# Mutating a nanobody against YhbY

The target was the bacterial ribosome assembly RNA-binding protein YhbY.

Target sequence: MDELEGFQRRHLRSLAHPLRPVVMIGKEGLTEAVLAKTDQELLAHELIKVRFGDWKEEKRALLAEMAEKLLAEVVGVVGHVGILFRQNREPKKRKIRVPARPRAQAGRAGGGGGAGS

Starting nanobody, numbered sequentially along the chain: EVQLVESGGGLVQAGDSLRLSCTASGRTLSNLRVAWFRQAPGKEREFVSVIKPSDGSTDYADSVRGRFSISADSAKNTVYLQMNSLKPEDTAVYYCAVMPAIGPRNYRDADVYQHWGQGTQVTVSS

A model of the two together, with the target as the first chain:
């Protein structure tokens, strides 16, 4: 899965709006159990919310660490809720479609970061 | 996006050695579980070896234990498979693949791996 573009993040955020958080980050932080639960929820739903009940000042760093360890993408942060996305490898098991950009802008999509595809 | 590129395959004689490389871009392999799988013509993809670079733990399929050795070079973001005492039955396309180091623990199951390389052919003639 390529790095998400802004319009794709907006689409995924819209889809995430009615969802309830399925993972809670408490005082213990990113425990093995929290990461395992998050992995299971990503496998089942692809798009999930993670609520920070603690570690609120560090939420962006912790969310980035979760995404790195779980091969997921950060879609956004709203208040103390992070949004993670990881699409199923098998197309037939995918539940969330990610919109493609109309061709008029394909030449400007530069992506600074590195991961290609 | 994680991209994985295998290299080092080729045609060798039984008893020879080869070293395969899997180099990643887009993500650091040291935070993942990295495995080699192989697929012979007409057969299912099968587990060969796995490494968790963060703690150095490894595992091997029984058919290659003692002959193959997996290792990691975090500075090069690369995992190696040293294949010694090659046999004709080792002939296959070899794939590297990655999964979260924390996620499902059945690392021998190909279905739990999120990203795969394109493969490198190893042919061992008798």
């Amino acid at each position: 899965m390529d790095e998400l573009e802004g319009f794709q993040r907006r689409h995924l955020r819209s889809l995430a709006h009615p969802l309830r958080p399925v993972v809670m980050i408490g005082k213990e932080g990113l425990t093995e159990a929290v990461l395992a639960k998050t992995d299971q929820e990503l496998l089942a739903h692809e798009l999930i919310k993670v609520r920070f009940g603690d570690w609120k000042e560090e939420k962006r760093a912790l969310l980035a660490e979760m995404a790195e360890k779980l091969l997921a993408e950060v879609v956004g942060v709203v208040g103390h809720v992070g949004i993670l996305f990881r699409q199923n490898r098998e197309p037939k098991k995918r539940k969330i479609r990610v919109p493609a950009r109309p061709r008029a802008q394909a030449g400007r999509a530069g992506g600074g970061g590195g991961a290609g595809s | 996006e994680v991209q994985l590129v295998e290299s080092g395959g080729g045609l060798v004689q039984a008893g020879d050695s080869l070293r395969l490389s899997c180099t990643a871009s887009g993500r650091t392999l040291s935070n993942l579980r990295v495995a080699w799988f192989r697929q012979a013509p007409g057969k299912e993809r099968e587990f060969v070896s796995v490494i968790k670079p963060s703690d150095g733990s490894t595992d091997y399929a029984d058919s290659v234990r003692g002959r193959f050795s997996i290792s990691a070079d975090s500075a090069k973001n690369t995992v190696y498979l040293q294949m010694n005492s090659l046999k004709p039955e080792d002939t296959a396309v070899y794939y590297c693949a990655v999964m979260p180091a924390i996620g499902p623990r059945n690392y021998r199951d190909a279905d739990v791996y999120q990203h795969w390389g394109q493969g490198t052919q190893v042919t061992v003639s008798s």

All structures and outcomes here were predicted computationally, and none was tested by experiment.

## 1. G103Y/A110S

The CDR3 double mutation G103Y/A110S sharply decreased predicted affinity relative to the starting template. G103 had made no steady target contact, and A110 had only grazed target R89, yet the mutant could not be placed reliably on YhbY. Those contacts did not explain the loss, although replacing a glycine may have altered the loop's shape.

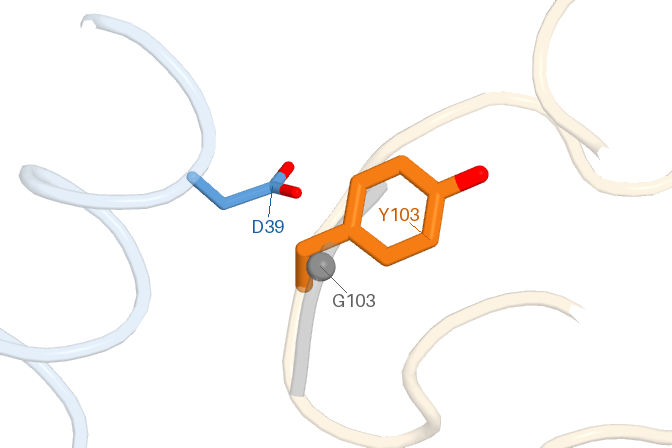
G103Y near target D39, with the old side chain in gray, the new one in orange and the target in blue. In every panel, a dashed line is a polar contact in that particular model; some don't hold up in repeat predictions, and the text doesn't count them.

## 2. R27E/Y113F

R27E/Y113F gave a large predicted loss. In CDR1, R27 had hydrogen-bonded to the backbone of target A67 and A72 and rested against E68 and L71, while Y113 in CDR3 had formed a backbone hydrogen bond with target R89. No dependable binding mode remained. A glutamate beside target E68 may have been repelled, but the two mutations were not separated.

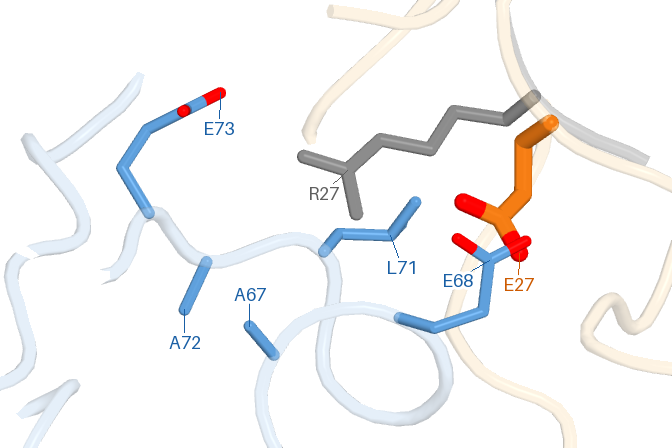
R27E overlaid on the template's pose, near target A67, E68, L71 and A72.

## 3. Q114D/H115W

Predicted affinity decreased with Q114D/H115W, at the end of CDR3. Both original residues had lain against target L71, and Q114 had also touched target R86 and hydrogen-bonded to the Q87 backbone. The mutant's placement was uncertain. Either a charge or a bulky ring could have been unwelcome beside the target's leucine.

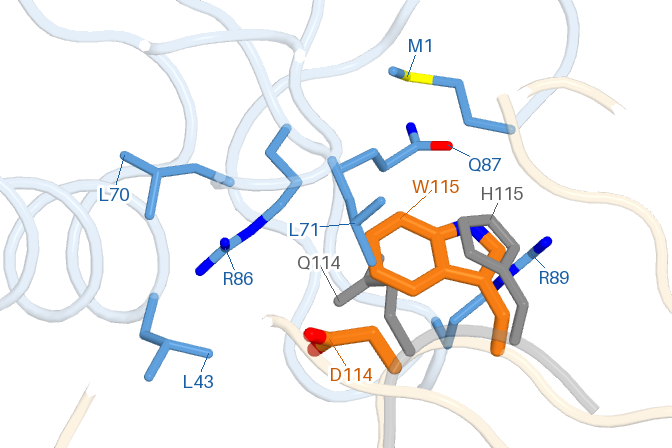
Q114D/H115W with target M1, L71, R86, Q87 and R89.

## 4. L32V

L32V in CDR1 left predicted affinity about the same, and the template was kept. Valine touched target L71 as leucine had. Among other shifts, binder R27 gained a salt bridge with target E68, while hydrogen bonds to the backbone of target A67 and Q87 disappeared. A smaller hydrophobic residue seemed adequate here.

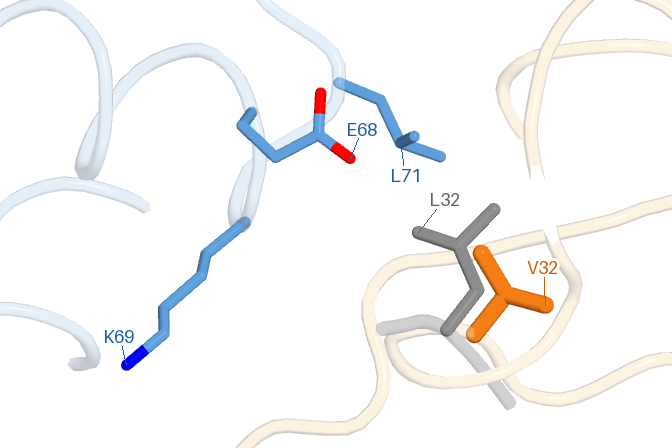
L32V beside target E68, K69 and L71.

## 5. Q114K

The predicted effect of Q114K was strongly negative. Glutamine had fitted against target L71 and R86, whereas lysine yielded no convincing complex. Its positive charge probably suited neither the nonpolar leucine nor the like-charged arginine.

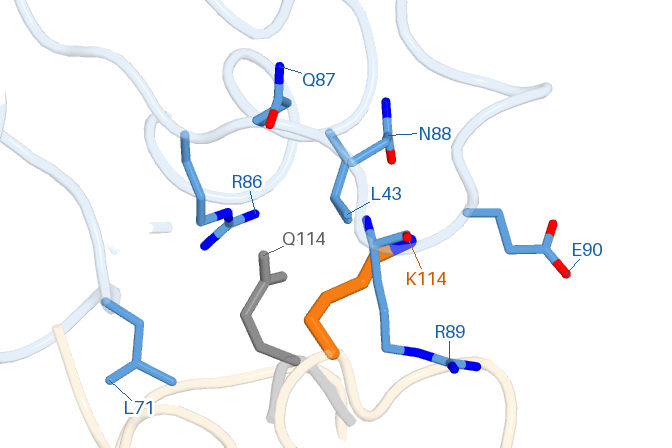
Q114K superimposed on the template's pose, near target L71, R86, Q87 and R89.

## 6. P100A

P100A in CDR3 produced a predicted loss. Proline had covered both L70 and L71 of the target, but alanine reached only L70. Removing the ring likely cost hydrophobic contact and may also have loosened the loop.

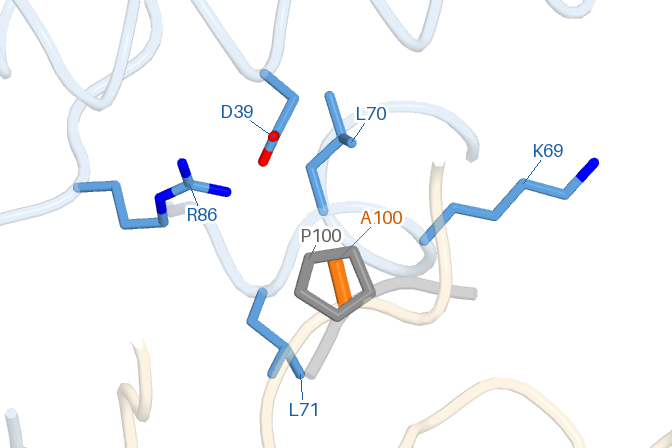
P100A next to target L70 and L71.

## 7. P100F

With P100F, predicted affinity decreased steeply. Proline's fit against target L70 and L71 gave way to an unreliable placement of the whole binder. Hydrophobicity alone was apparently insufficient: the phenyl ring may have been too large, or the loop may have needed proline's constraint.

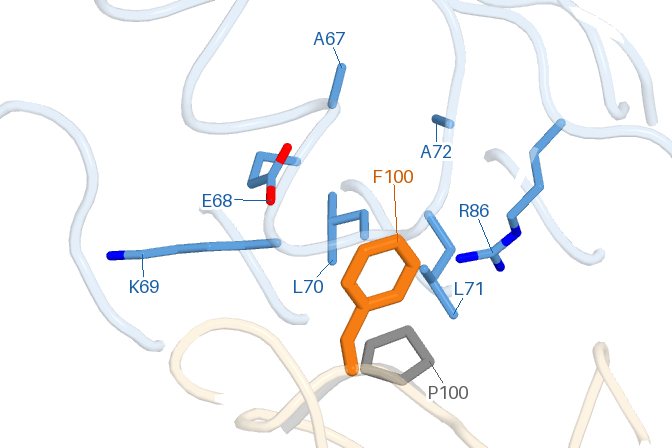
P100F laid onto the template's pose, near target K69, L70, L71 and R86.

## 8. P100W

A large predicted loss followed from P100W. As with phenylalanine, no trustworthy arrangement replaced proline's contacts with target L70 and L71. Both aromatics fared worse than alanine, suggesting that crowding cost more than incomplete packing.

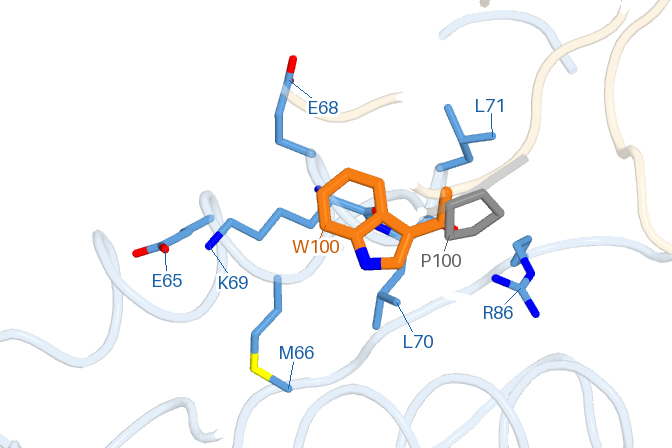
P100W overlaid on the template's pose, near target E68, K69, L70 and L71.

## 9. Q114L

Q114L increased predicted affinity, and this mutant became the template. Leucine kept the contacts with target L71 and R86 while giving up glutamine's hydrogen bond to the Q87 backbone. An uncharged, nonpolar side chain probably matched the target's leucine and the aliphatic stem of its arginine better, consistent with the losses in mutants carrying aspartate or lysine here.

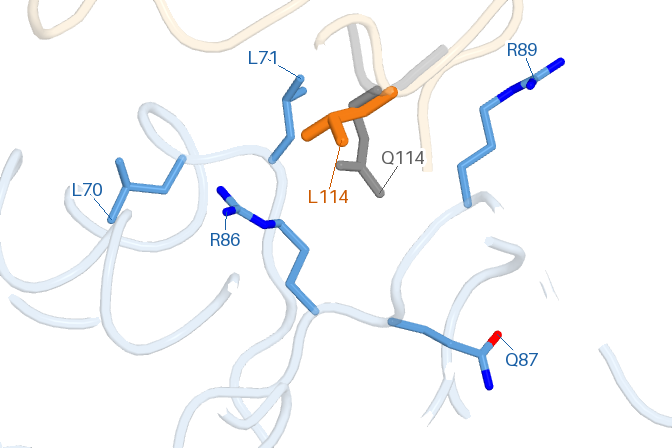
Q114L among target L70, L71, R86, Q87 and R89.

## 10. I102L

The predicted effect of I102L in CDR3 was neutral, so isoleucine stayed. Both isomers nestled against target L35, D39 and L70. This helical surface seemed indifferent to where the side chain branched.

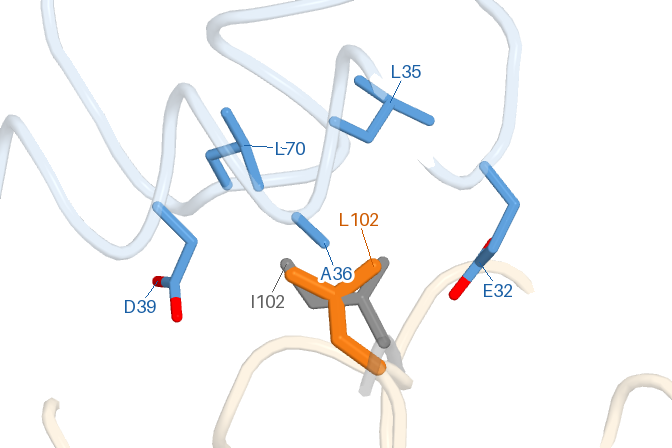
I102L facing target L35, A36, D39 and L70.

## 11. L32R/I102T

L32R/I102T brought a large decrease in predicted affinity. Binder L32 had contacted target L71, and I102 had contacted target L35, D39 and L70, but the mutant found no well-defined position. Both mutations put polar groups into largely hydrophobic contacts, so either or both could have been responsible.

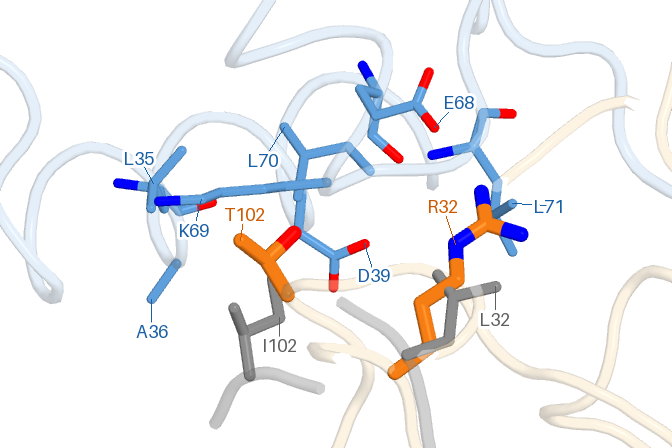
L32R/I102T superimposed on the template's pose, near target L35, D39, L70 and L71.

## 12. H115W

For H115W alone, the predicted effect was strongly negative. Histidine had leaned on target L71, and with tryptophan the complex was no longer modelled reliably. The larger ring may not have fitted among the binder residues already gathered around that leucine.

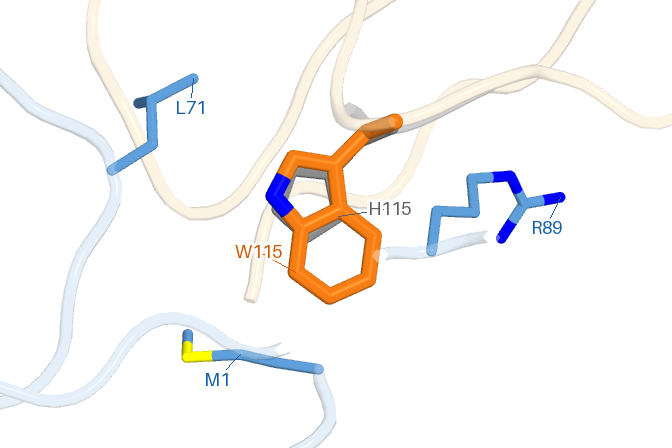
H115W with target M1, L71 and R89.

## 13. Y113R

Y113R led to a large predicted loss. In this template tyrosine only brushed target R89, as did the new arginine, but binder H115 lost its contact with target L71. The direct contacts explained little. Repulsion from target R89 or a disturbed CDR3 conformation was possible.

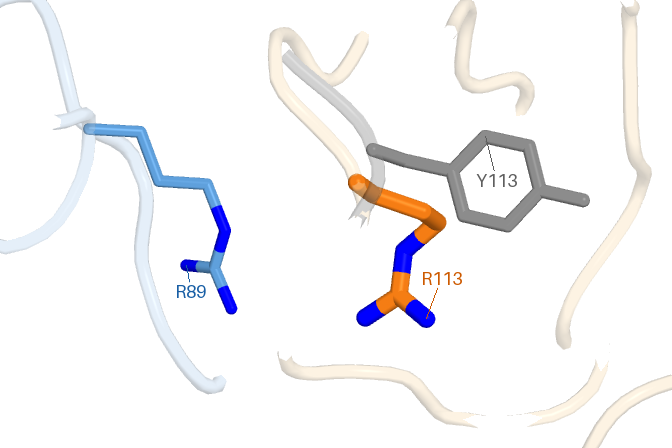
Y113R beside target R89.

## 14. R27N/N31W

The CDR1 pair R27N/N31W gave a predicted gain and joined Q114L in the template. R27 had hydrogen-bonded to the backbone of target A67, E68 and A72, touched E68 and L71, and formed a salt bridge with E73. Asparagine retained only the bond to the E68 backbone. Meanwhile, binder N31 had scarcely reached target E68 and K69, whereas tryptophan lay against both. Its broad ring may have covered their aliphatic portions well enough to offset the lost arginine contacts, but neither mutation was tried alone.

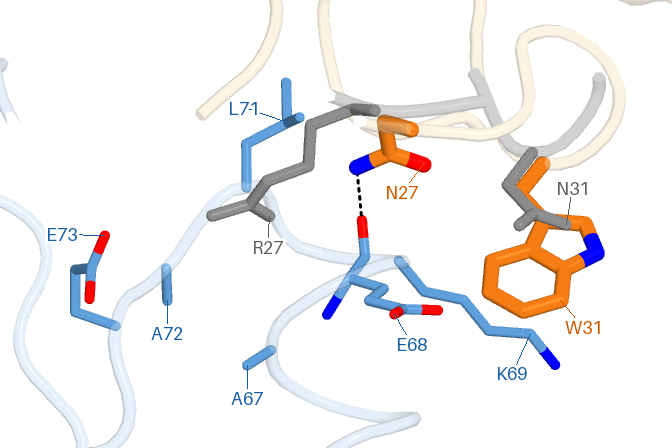
R27N/N31W alongside target A67, E68, K69, A72 and E73.

## 15. P100W

Repeated on the updated template, P100W greatly decreased predicted affinity. Proline had still sat against target L70 and L71, and tryptophan again left the binding mode unresolved. The mutations adopted elsewhere had apparently made this position no more tolerant of bulk.

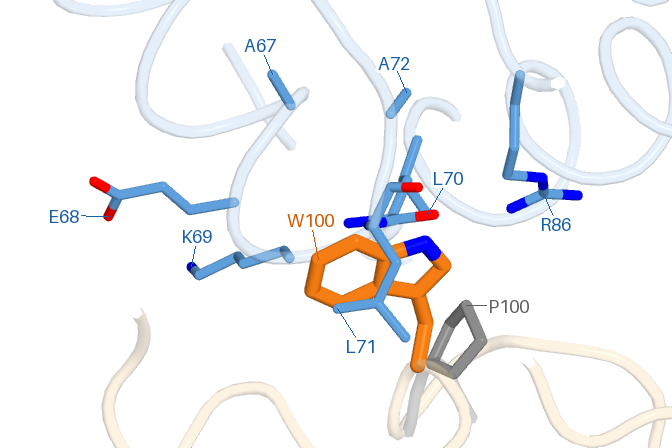
P100W laid onto the updated template's pose, near target K69, L70, L71 and R86.

## 16. I102V

The predicted effect of I102V was positive, and the mutation was kept. Isoleucine had touched target L35, D39 and L70, while valine settled against L35 and A36. The shorter side chain may have fitted this helix more closely while keeping its nonpolar surface off the charged D39, which leucine had also contacted.

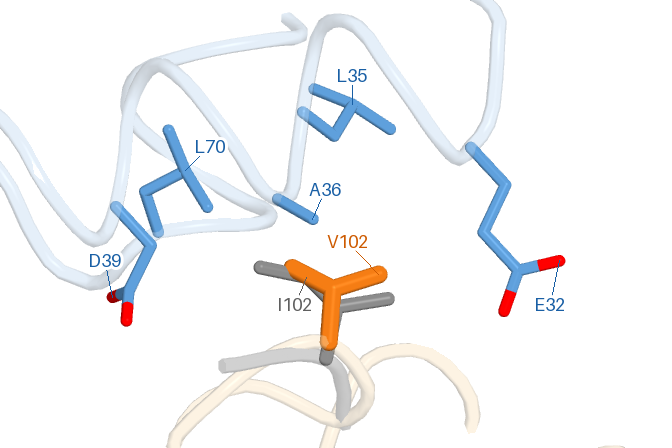
I102V facing target E32, L35, A36, D39 and L70.

## Final design and what the predictions favored

The best design was R27N/N31W/I102V/Q114L, a large predicted gain over the starting nanobody.

Final sequence: EVQLVESGGGLVQAGDSLRLSCTASGNTLSWLRVAWFRQAPGKEREFVSVIKPSDGSTDYADSVRGRFSISADSAKNTVYLQMNSLKPEDTAVYYCAVMPAVGPRNYRDADVYLHWGQGTQVTVSS

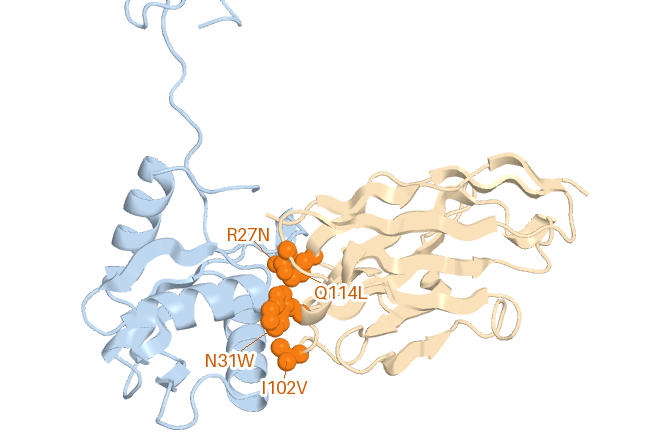
The final complex, with YhbY in pale blue, the nanobody in pale orange and the side chains of R27N/N31W/I102V/Q114L as orange spheres.

The modelled interface centred on target L71, surrounded by binder L32, P100, L114 and H115. CDR1 met target E68 and K69 through N27 and W31, while CDR3 reached target L35 and A36 through V102 and target L43 through P104. Framework W116 rested on target R89. Binder E1 and D111 remained near the like charges of target D2 and E90, respectively, and were never mutated.

The predictions favored modestly sized, mostly nonpolar side chains against the target's leucines: proline at binder position 100, leucine at 114, leucine or valine at 32, and valine over isoleucine or leucine at 102. They also favored keeping H115 and Y113. In CDR1, a hydrogen-bonding asparagine at 27 and a broad tryptophan at 31 were favored as a pair. Packing appeared to matter more than preserving every hydrogen bond.

The predictions argued against alanine or large aromatics at binder position 100, tryptophan at 115, lysine at 114 and arginine at 113. Charges introduced by R27E, L32R and Q114D, the polar I102T and the bulky G103Y also warranted caution, although each appeared only in a double mutant.